Engineer: The target is an N-acetyltransferase domain-containing protein from Priestia koreensis.

Target sequence: MQSIHSSLDYFITTDQELFDQSFICDYLHNTSYWAKGRPYDVIQKSIHNSLSFGLFKGSPSNKKQVGFARLVTDQATFAYLADVFVVEVERGQGLGKWMVETVLTHPEISDIKRVMLVTNDAHDLYAQFGFTSLATPEKVMELKRQRP

Starting minibinder: SYARQYEQAKANYADVNRQYDRVFRDIRREAREKGGDYAEAERKLARLREFFADWSDYLEKKLARLARKIEEENQ

Structure prediction before any mutation:
Amino acid sequence: MQSIHSSLDYFITTDQELFDQSFICDYLHNTSYWAKGRPYDVIQKSIHNSLSFGLFKGSPSNKKQVGFARLVTDQATFAYLADVFVVEVERGQGLGKWMVETVLTHPEISDIKRVMLVTNDAHDLYAQFGFTSLATPEKVMELKRQRP
Amino acid sequence: SYARQYEQAKANYADVNRQYDRVFRDIRREAREKGGDYAEAERKLARLREFFADWSDYLEKKLARLARKIEEENQ
């Protein structure tokens, strides 16, 4: 899947051959509040096993990765939207909104009844796409594991 | 599964063609709505053609590489 921004300055792709793996790992490990310290091999495994989206400035022969998103999904019944980011210097142009729109309209997931996410600070962004707080949060359970 | 990668690259090429057609139509529609600012539209179309050519080159090379690998597997 490829999506070209109308400005012709950016694209989004699911072609992982184009991904800058060390950029994604560095951002999640060092910069993100939600994945800080996540081991690089864990990040790489998560990218490979997700429907992952890279956001790029430029074109394939002259590209710079500036964002990322991934869906944990069976592509049929459920998707979890994770690790969404746009680098700070590229924010304020609607790229985050465009990336979320591209993710949610992807042909392989557009018919999924339930898409979930967790966010500390982006509620207004996701509300624009119809995301809401859980209607029955008491029905959601988690198992948290800690390192010994 | 070079064959699966090949089919995915074909699908990606179709996506790029759809995006080209969408952006092409949007540029022309905008020019008509703005009373025929065709100089700006021509600049945007030139950028679109360049952007598409770069994508086509990438995907054609990827398809050719994968086709060779599939043929090598069959020998």

Analyst: The structures and binding effects, however plausible, are computed rather than measured.

Engineer: The binder's D15, on helix 1, hydrogen-bonds to target Q2's backbone. Its F51, on helix 2, rests against target I4, L8, F11 and S59. Does D15K with F51L favour binding or disfavour it?

Analyst: Neither, the prediction suggests, so the start remains the working design. K15 finds no steady partner and L51 keeps only L8 and S59, so the lost contacts seem dispensable.

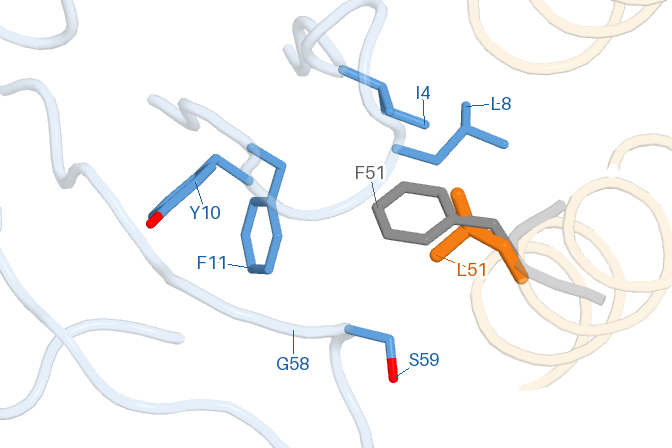
F51L beside target I4, L8, F11 and S59, with the old side chain gray, the new orange and target residues blue. Each close-up shows one of several predicted models, with close polar atoms joined by dashes; only those that persist from model to model count as bonds in the text.

Engineer: Binder V23, on helix 1, grazes target I4 and L8. Does binding get worse or better with V23N plus F51K?

Analyst: Better, as modelled, and this becomes the working design. K51 touches only target I4, which binder F52 and W55 now reach too, and N23 grazes H5 and S6. Polar residues may suit this loop edge, though neither replacement is isolated.

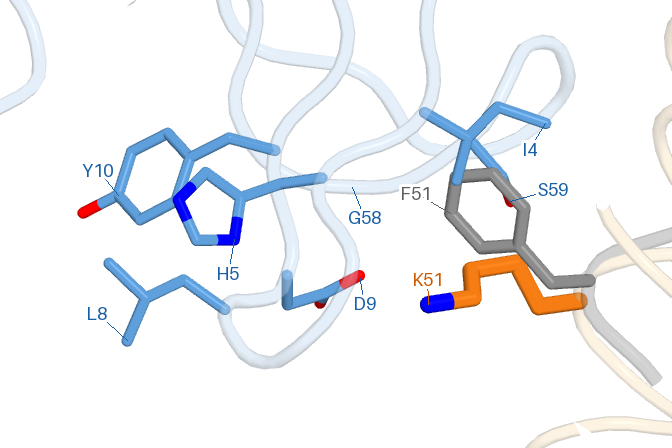
F51K near target I4, L8 and D9.

Engineer: Binder D15 now barely reaches target Q2, while Q19 hydrogen-bonds to the backbone of Q2 and I4. What do D15V and Q19M do to affinity?

Analyst: They reduce predicted affinity, and the pose shifts. V15 has no steady contact, while M19 lies against target I4, H5, S6 and L8. That packing probably cannot replace an amide's bonds to the strand.

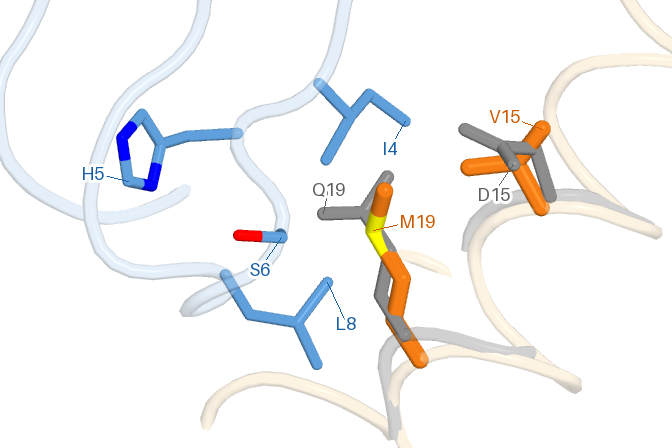
Q19M and D15V near target I4, H5, S6 and L8, with the old binder laid onto the new pose.

Engineer: On helix 2, W55 covers target Q2, I4, F11, L18 and P60. Y58 touches L18 and P60 and hydrogen-bonds to target D15. Would W55F with Y58L bind any differently?

Analyst: Yes, far more weakly in the model. F55 loses L18, L58 cannot make the hydrogen bond, and binder N12 lets go of target M1 and Q2. Both original rings carry a polar group, which may matter here.

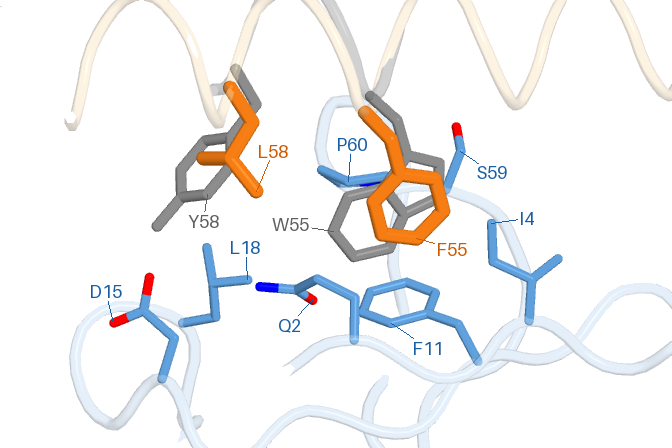
W55F and Y58L among target F11, D15, L18 and P60.

Engineer: Binder F52 touches target I4, and K62 forms salt bridges with target D15 and E17. Tell me whether F52Y with K62L binds better or worse.

Analyst: Worse, by prediction. Neither new residue holds a steady contact, and the pose shifts. Leucine offers the acidic patch no polar partner, a possible cause, though Y52 may contribute.

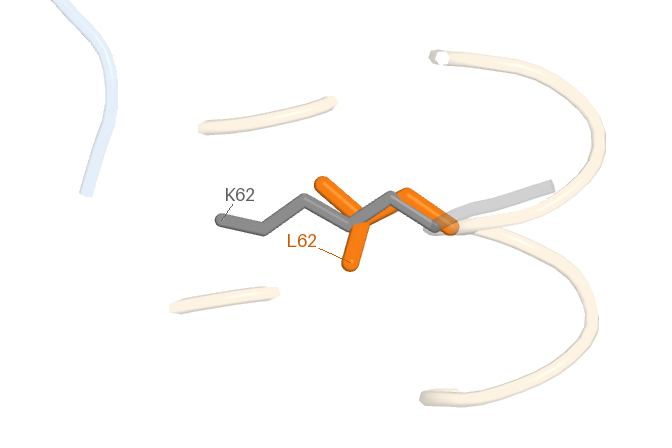
K62L, with the old binder laid onto the new pose and no target residue close enough to draw.

Engineer: Binder N23 skims target H5 and S6, and W55 spans the patch around F11. Does N23M with W55H show enhanced affinity?

Analyst: No, predicted affinity is comparable. M23 meets target I4 and S6. H55 retains I4, F11 and P60 and hydrogen-bonds to Q2, so a smaller polar ring may suffice, unless methionine is compensating.

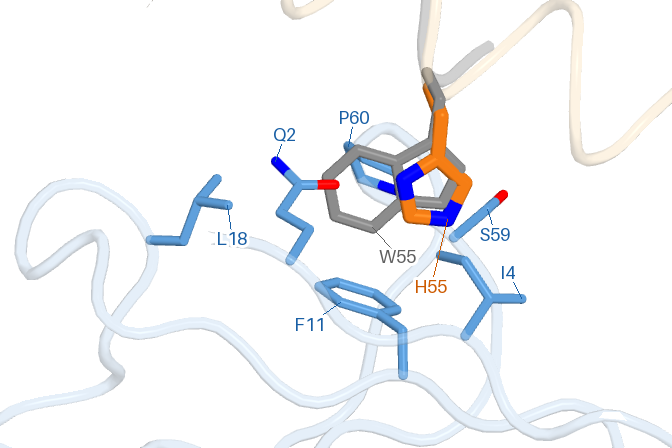
W55H beside target Q2, I4, F11 and P60.

Engineer: Binder D15 hardly touches the target, whereas Y58 bonds to the target's D15. Does D15Q with Y58E favour binding or disfavour it?

Analyst: The prediction strongly disfavours it and gives no reliable pose. Glutamate would remove the ring from target L18 and P60 and bring negative charge near D15 and E17, a plausible penalty.

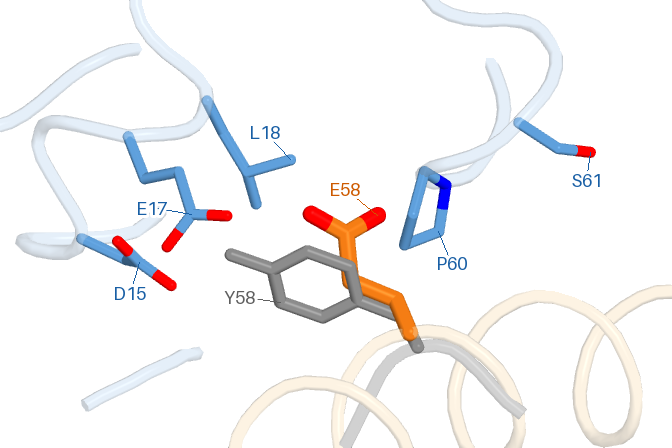
Y58E near target D15, E17 and L18, with the variant laid onto the earlier pose.

Engineer: Binder N12, on helix 1, hydrogen-bonds with target M1 and Q2, and K51 touches I4. Is binding worse or better with N12D and K51F?

Analyst: Most likely neither, as computed. D12 keeps those bonds, and F51 adds target L8 and S59. More packing at 51 brings no evident gain.

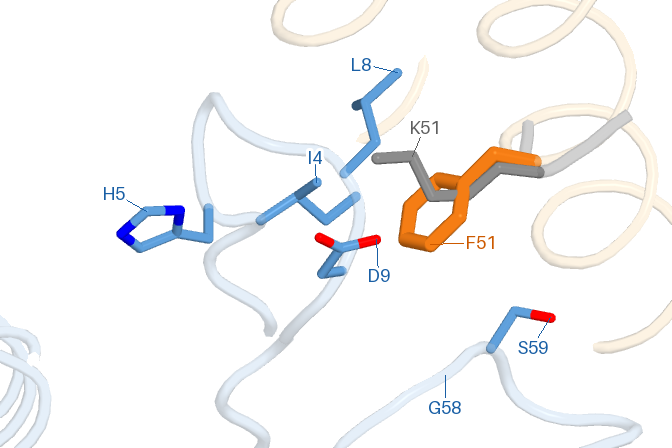
K51F near target I4, L8 and S59.

Engineer: Binder D54, on helix 2, hydrogen-bonds to target loop residues S59 and S61. What does D54E do to affinity alongside D15Q, at that marginal contact with Q2?

Analyst: Predicted affinity falls. Q15 has no steady partner, and E54 keeps the bonds but loses the close packing on both serines. The extra carbon may fit this loop poorly.

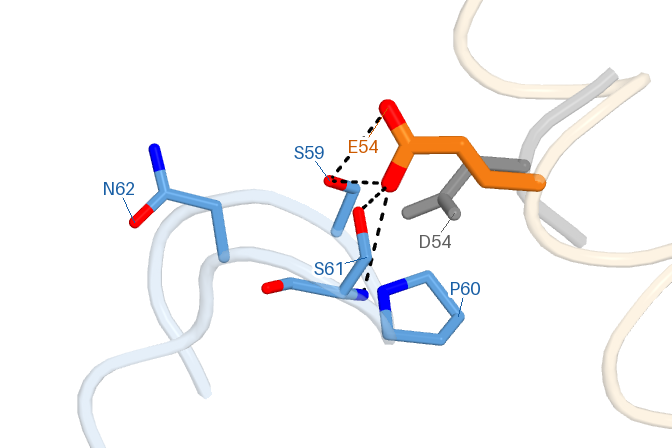
D54E beside target S59, P60 and S61.

Engineer: Would N12K with D54R, replacing the partners of target M1 and Q2 and of those serines, change binding?

Analyst: Yes, it is predicted to be much weaker, with no trustworthy pose. Long, positive arginine probably cannot accept the serines' hydrogen bonds as aspartate does, though K12 could also hurt.

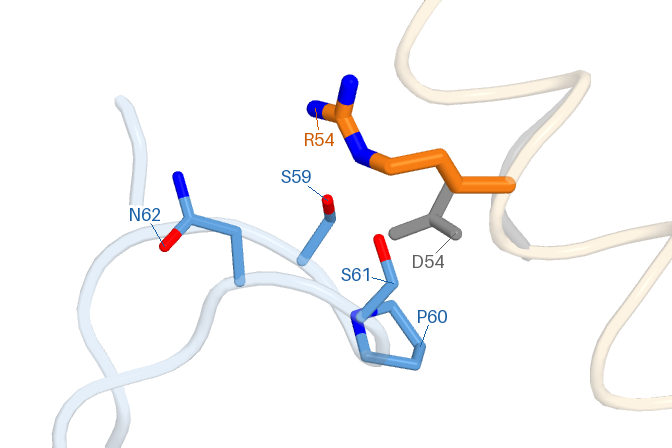
D54R near target S59 and S61, with the variant laid onto the earlier pose.

Engineer: Binder Q8 just brushes target M1, and W55 reaches F11 and L18. Is Q8I with W55V better or worse?

Analyst: Worse in the model. I8 makes no lasting contact, and V55 keeps target Q2, I4 and P60 but misses F11 and L18. Valine seems too short for this patch.

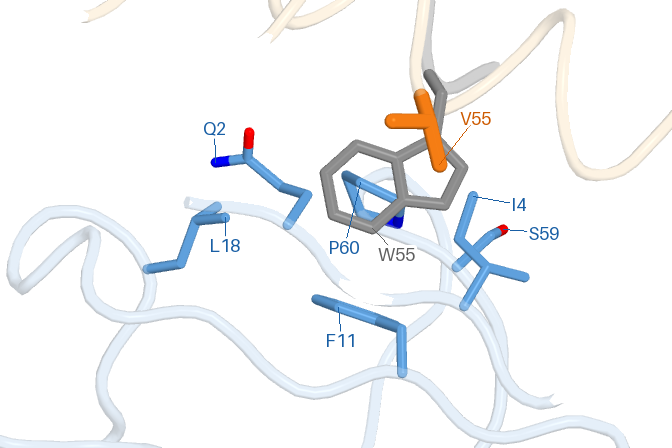
W55V near target I4, F11, L18 and P60.

Engineer: Binder K51 touches target I4, and R65 forms a salt bridge with E17. Does K51R with R65K enhance affinity?

Analyst: No, the predictions are comparable. R51 bridges to target D9 and bonds to the backbone of H5 and L8, while K65 nearly loses E17. Gain and loss may cancel.

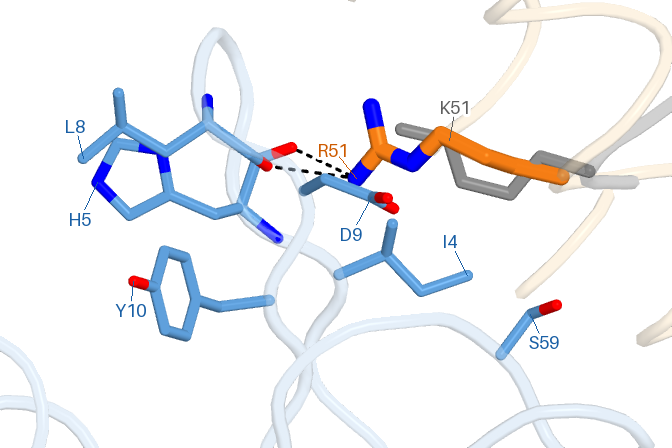
K51R near target H5, L8 and D9.

Engineer: Binder N12 bonds with target M1 and Q2, while L59, on helix 2, has no steady contact. Does N12D with L59F favour binding?

Analyst: It does in the prediction, giving a new working design. D12 keeps only its M1 bond, F59 reaches target Q2, and binder V16 meets I4. N12D brought no gain alongside K51F, so the added ring is the likelier cause, though unproven.

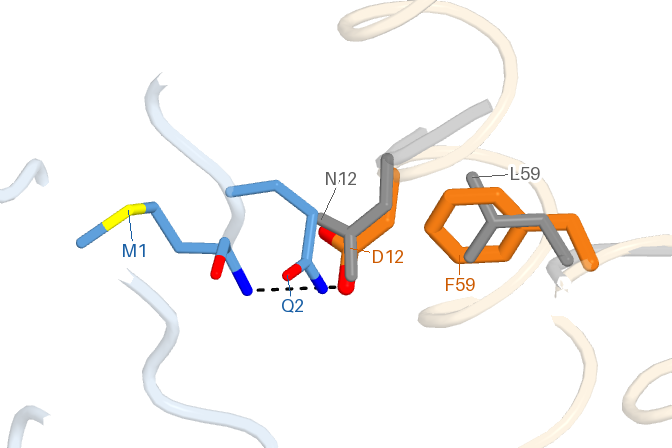
N12D and L59F beside target M1 and Q2.

Engineer: With V16 on target I4 and D54 on the serine loop, is binding worse or better after V16A and D54E?

Analyst: Far worse, the model says. A16 hardly reaches target Q2 or I4, and E54 loses the packing and backbone bond at S61. Both helices probably fit less snugly.

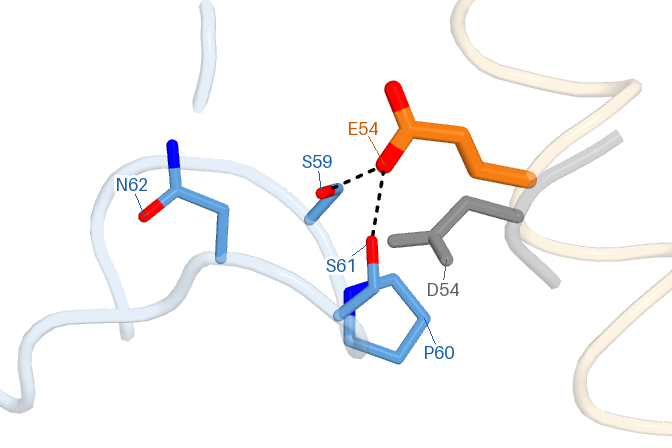
D54E near target S59, S61 and N62.

Engineer: Binder D12 bonds to target M1's backbone, and F52 touches I4. What do D12Y and F52Q do to affinity?

Analyst: They raise predicted affinity and join the working design. Y12 lies against target M1, and Q52 makes no steady contact. Binder Q19 and Y20 now pack against I4 and N23 bonds to H5's backbone, so helix 1 may sit better.

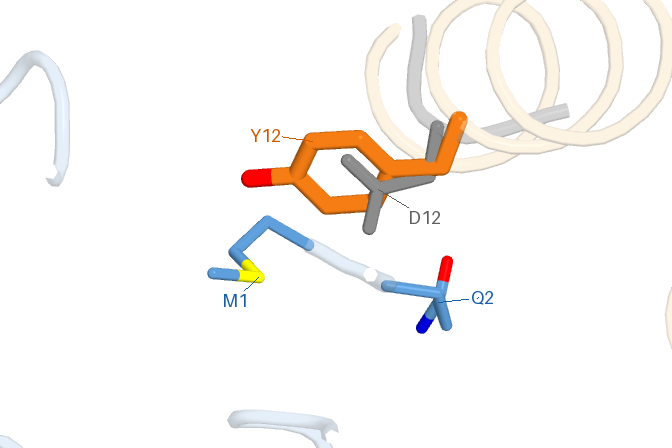
D12Y beside target M1 and Q2.

Engineer: Binder Q19 bonds to the backbone of target Q2 and I4, and D54 grips S59 through S61. Would Q19A with D54S bind differently?

Analyst: Yes, more weakly, as modelled. A19 only skims target I4 and L8, and S54 holds S61 alone. Losing hydrogen bonds at both sites is the probable reason.

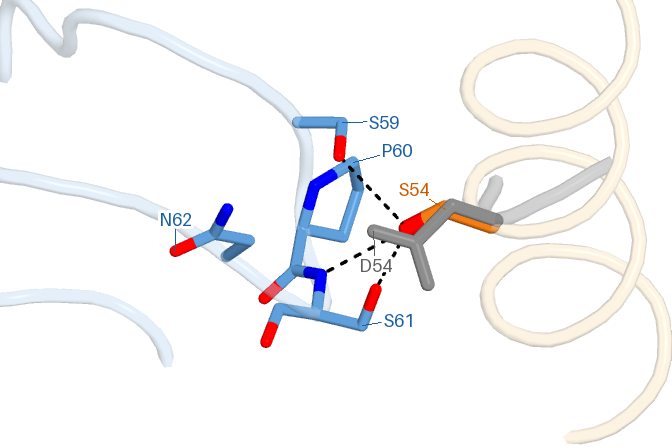
D54S beside target S59, P60 and S61.

Engineer: Binder Y12 rests on target M1, and binder D15 grazes Q2. Tell me whether Y12M with D15N binds better or worse.

Analyst: Much worse, by prediction. M12 touches target M1 and Q2, and N15 bonds to Q2's backbone. Binder N23 loses H5 and S6, and Y58 its bond to E17, but the contacts don't explain so large a drop.

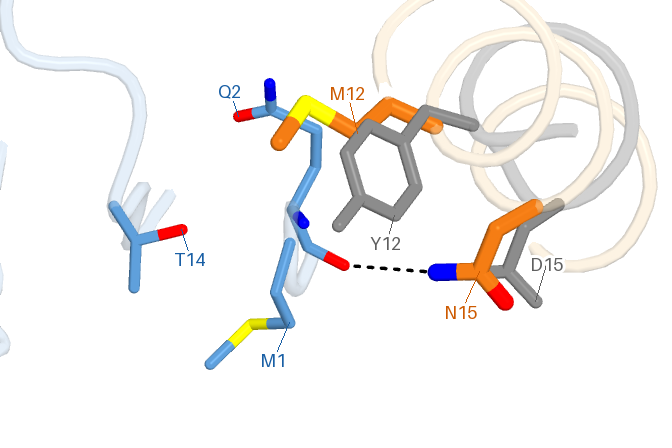
Y12M and D15N near target M1, Q2 and T14.

Engineer: Binder N23 contacts target H5 and S6, and K62 bridges to target D15 and E17. Does N23T with K62Y enhance affinity?

Analyst: No, computed affinity is comparable, so the working design stays. In a shifted pose, T23 touches target L8 and Y62 lies against target Q2 and D15. Unlike leucine, tyrosine keeps contact, perhaps offsetting the lost salt bridges.

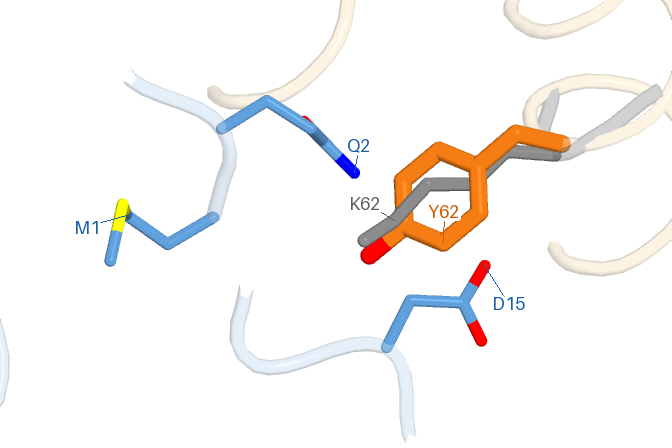
K62Y near target M1, Q2 and D15, with the old binder laid onto the new pose.

Engineer: Which design comes out best?

Analyst: The one carrying N12Y, V23N, F51K, F52Q and L59F, predicted to bind far better than the start, with a confidently modelled interface.

Final sequence: SYARQYEQAKAYYADVNRQYDRNFRDIRREAREKGGDYAEAERKLARLREKQADWSDYFEKKLARLARKIEEENQ

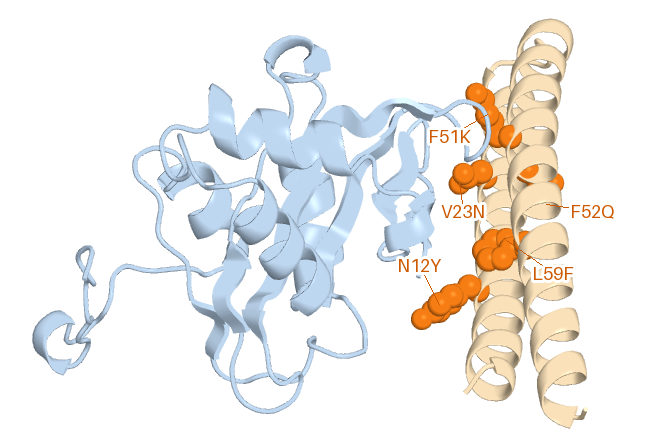
The final complex, with the target pale blue, the binder pale orange and side chains that differ from the start as orange spheres.

Engineer: What does this target want from a binder?

Analyst: Replacements came in pairs, so single positions are inferences. Along the target's N-terminal stretch, the predictions favour tyrosine at 12 against M1, valine at 16 and tyrosine at 20 for packing, and glutamine at 19 to bond with the strand's backbone.

On helix 2, they favour a short aspartate at 54 for the serine loop, tryptophan or perhaps histidine at 55 over I4, F11 and P60, and tyrosine at 58 to cover L18 and bond with target D15 and E17. Positive residues at 62 and 65 complement those acids, though other choices can hold level, and positions 23 and 51 are tolerant. The predictions argue against lengthening or shrinking D54, removing the ring at 55 or 58, or giving up the amide at 19.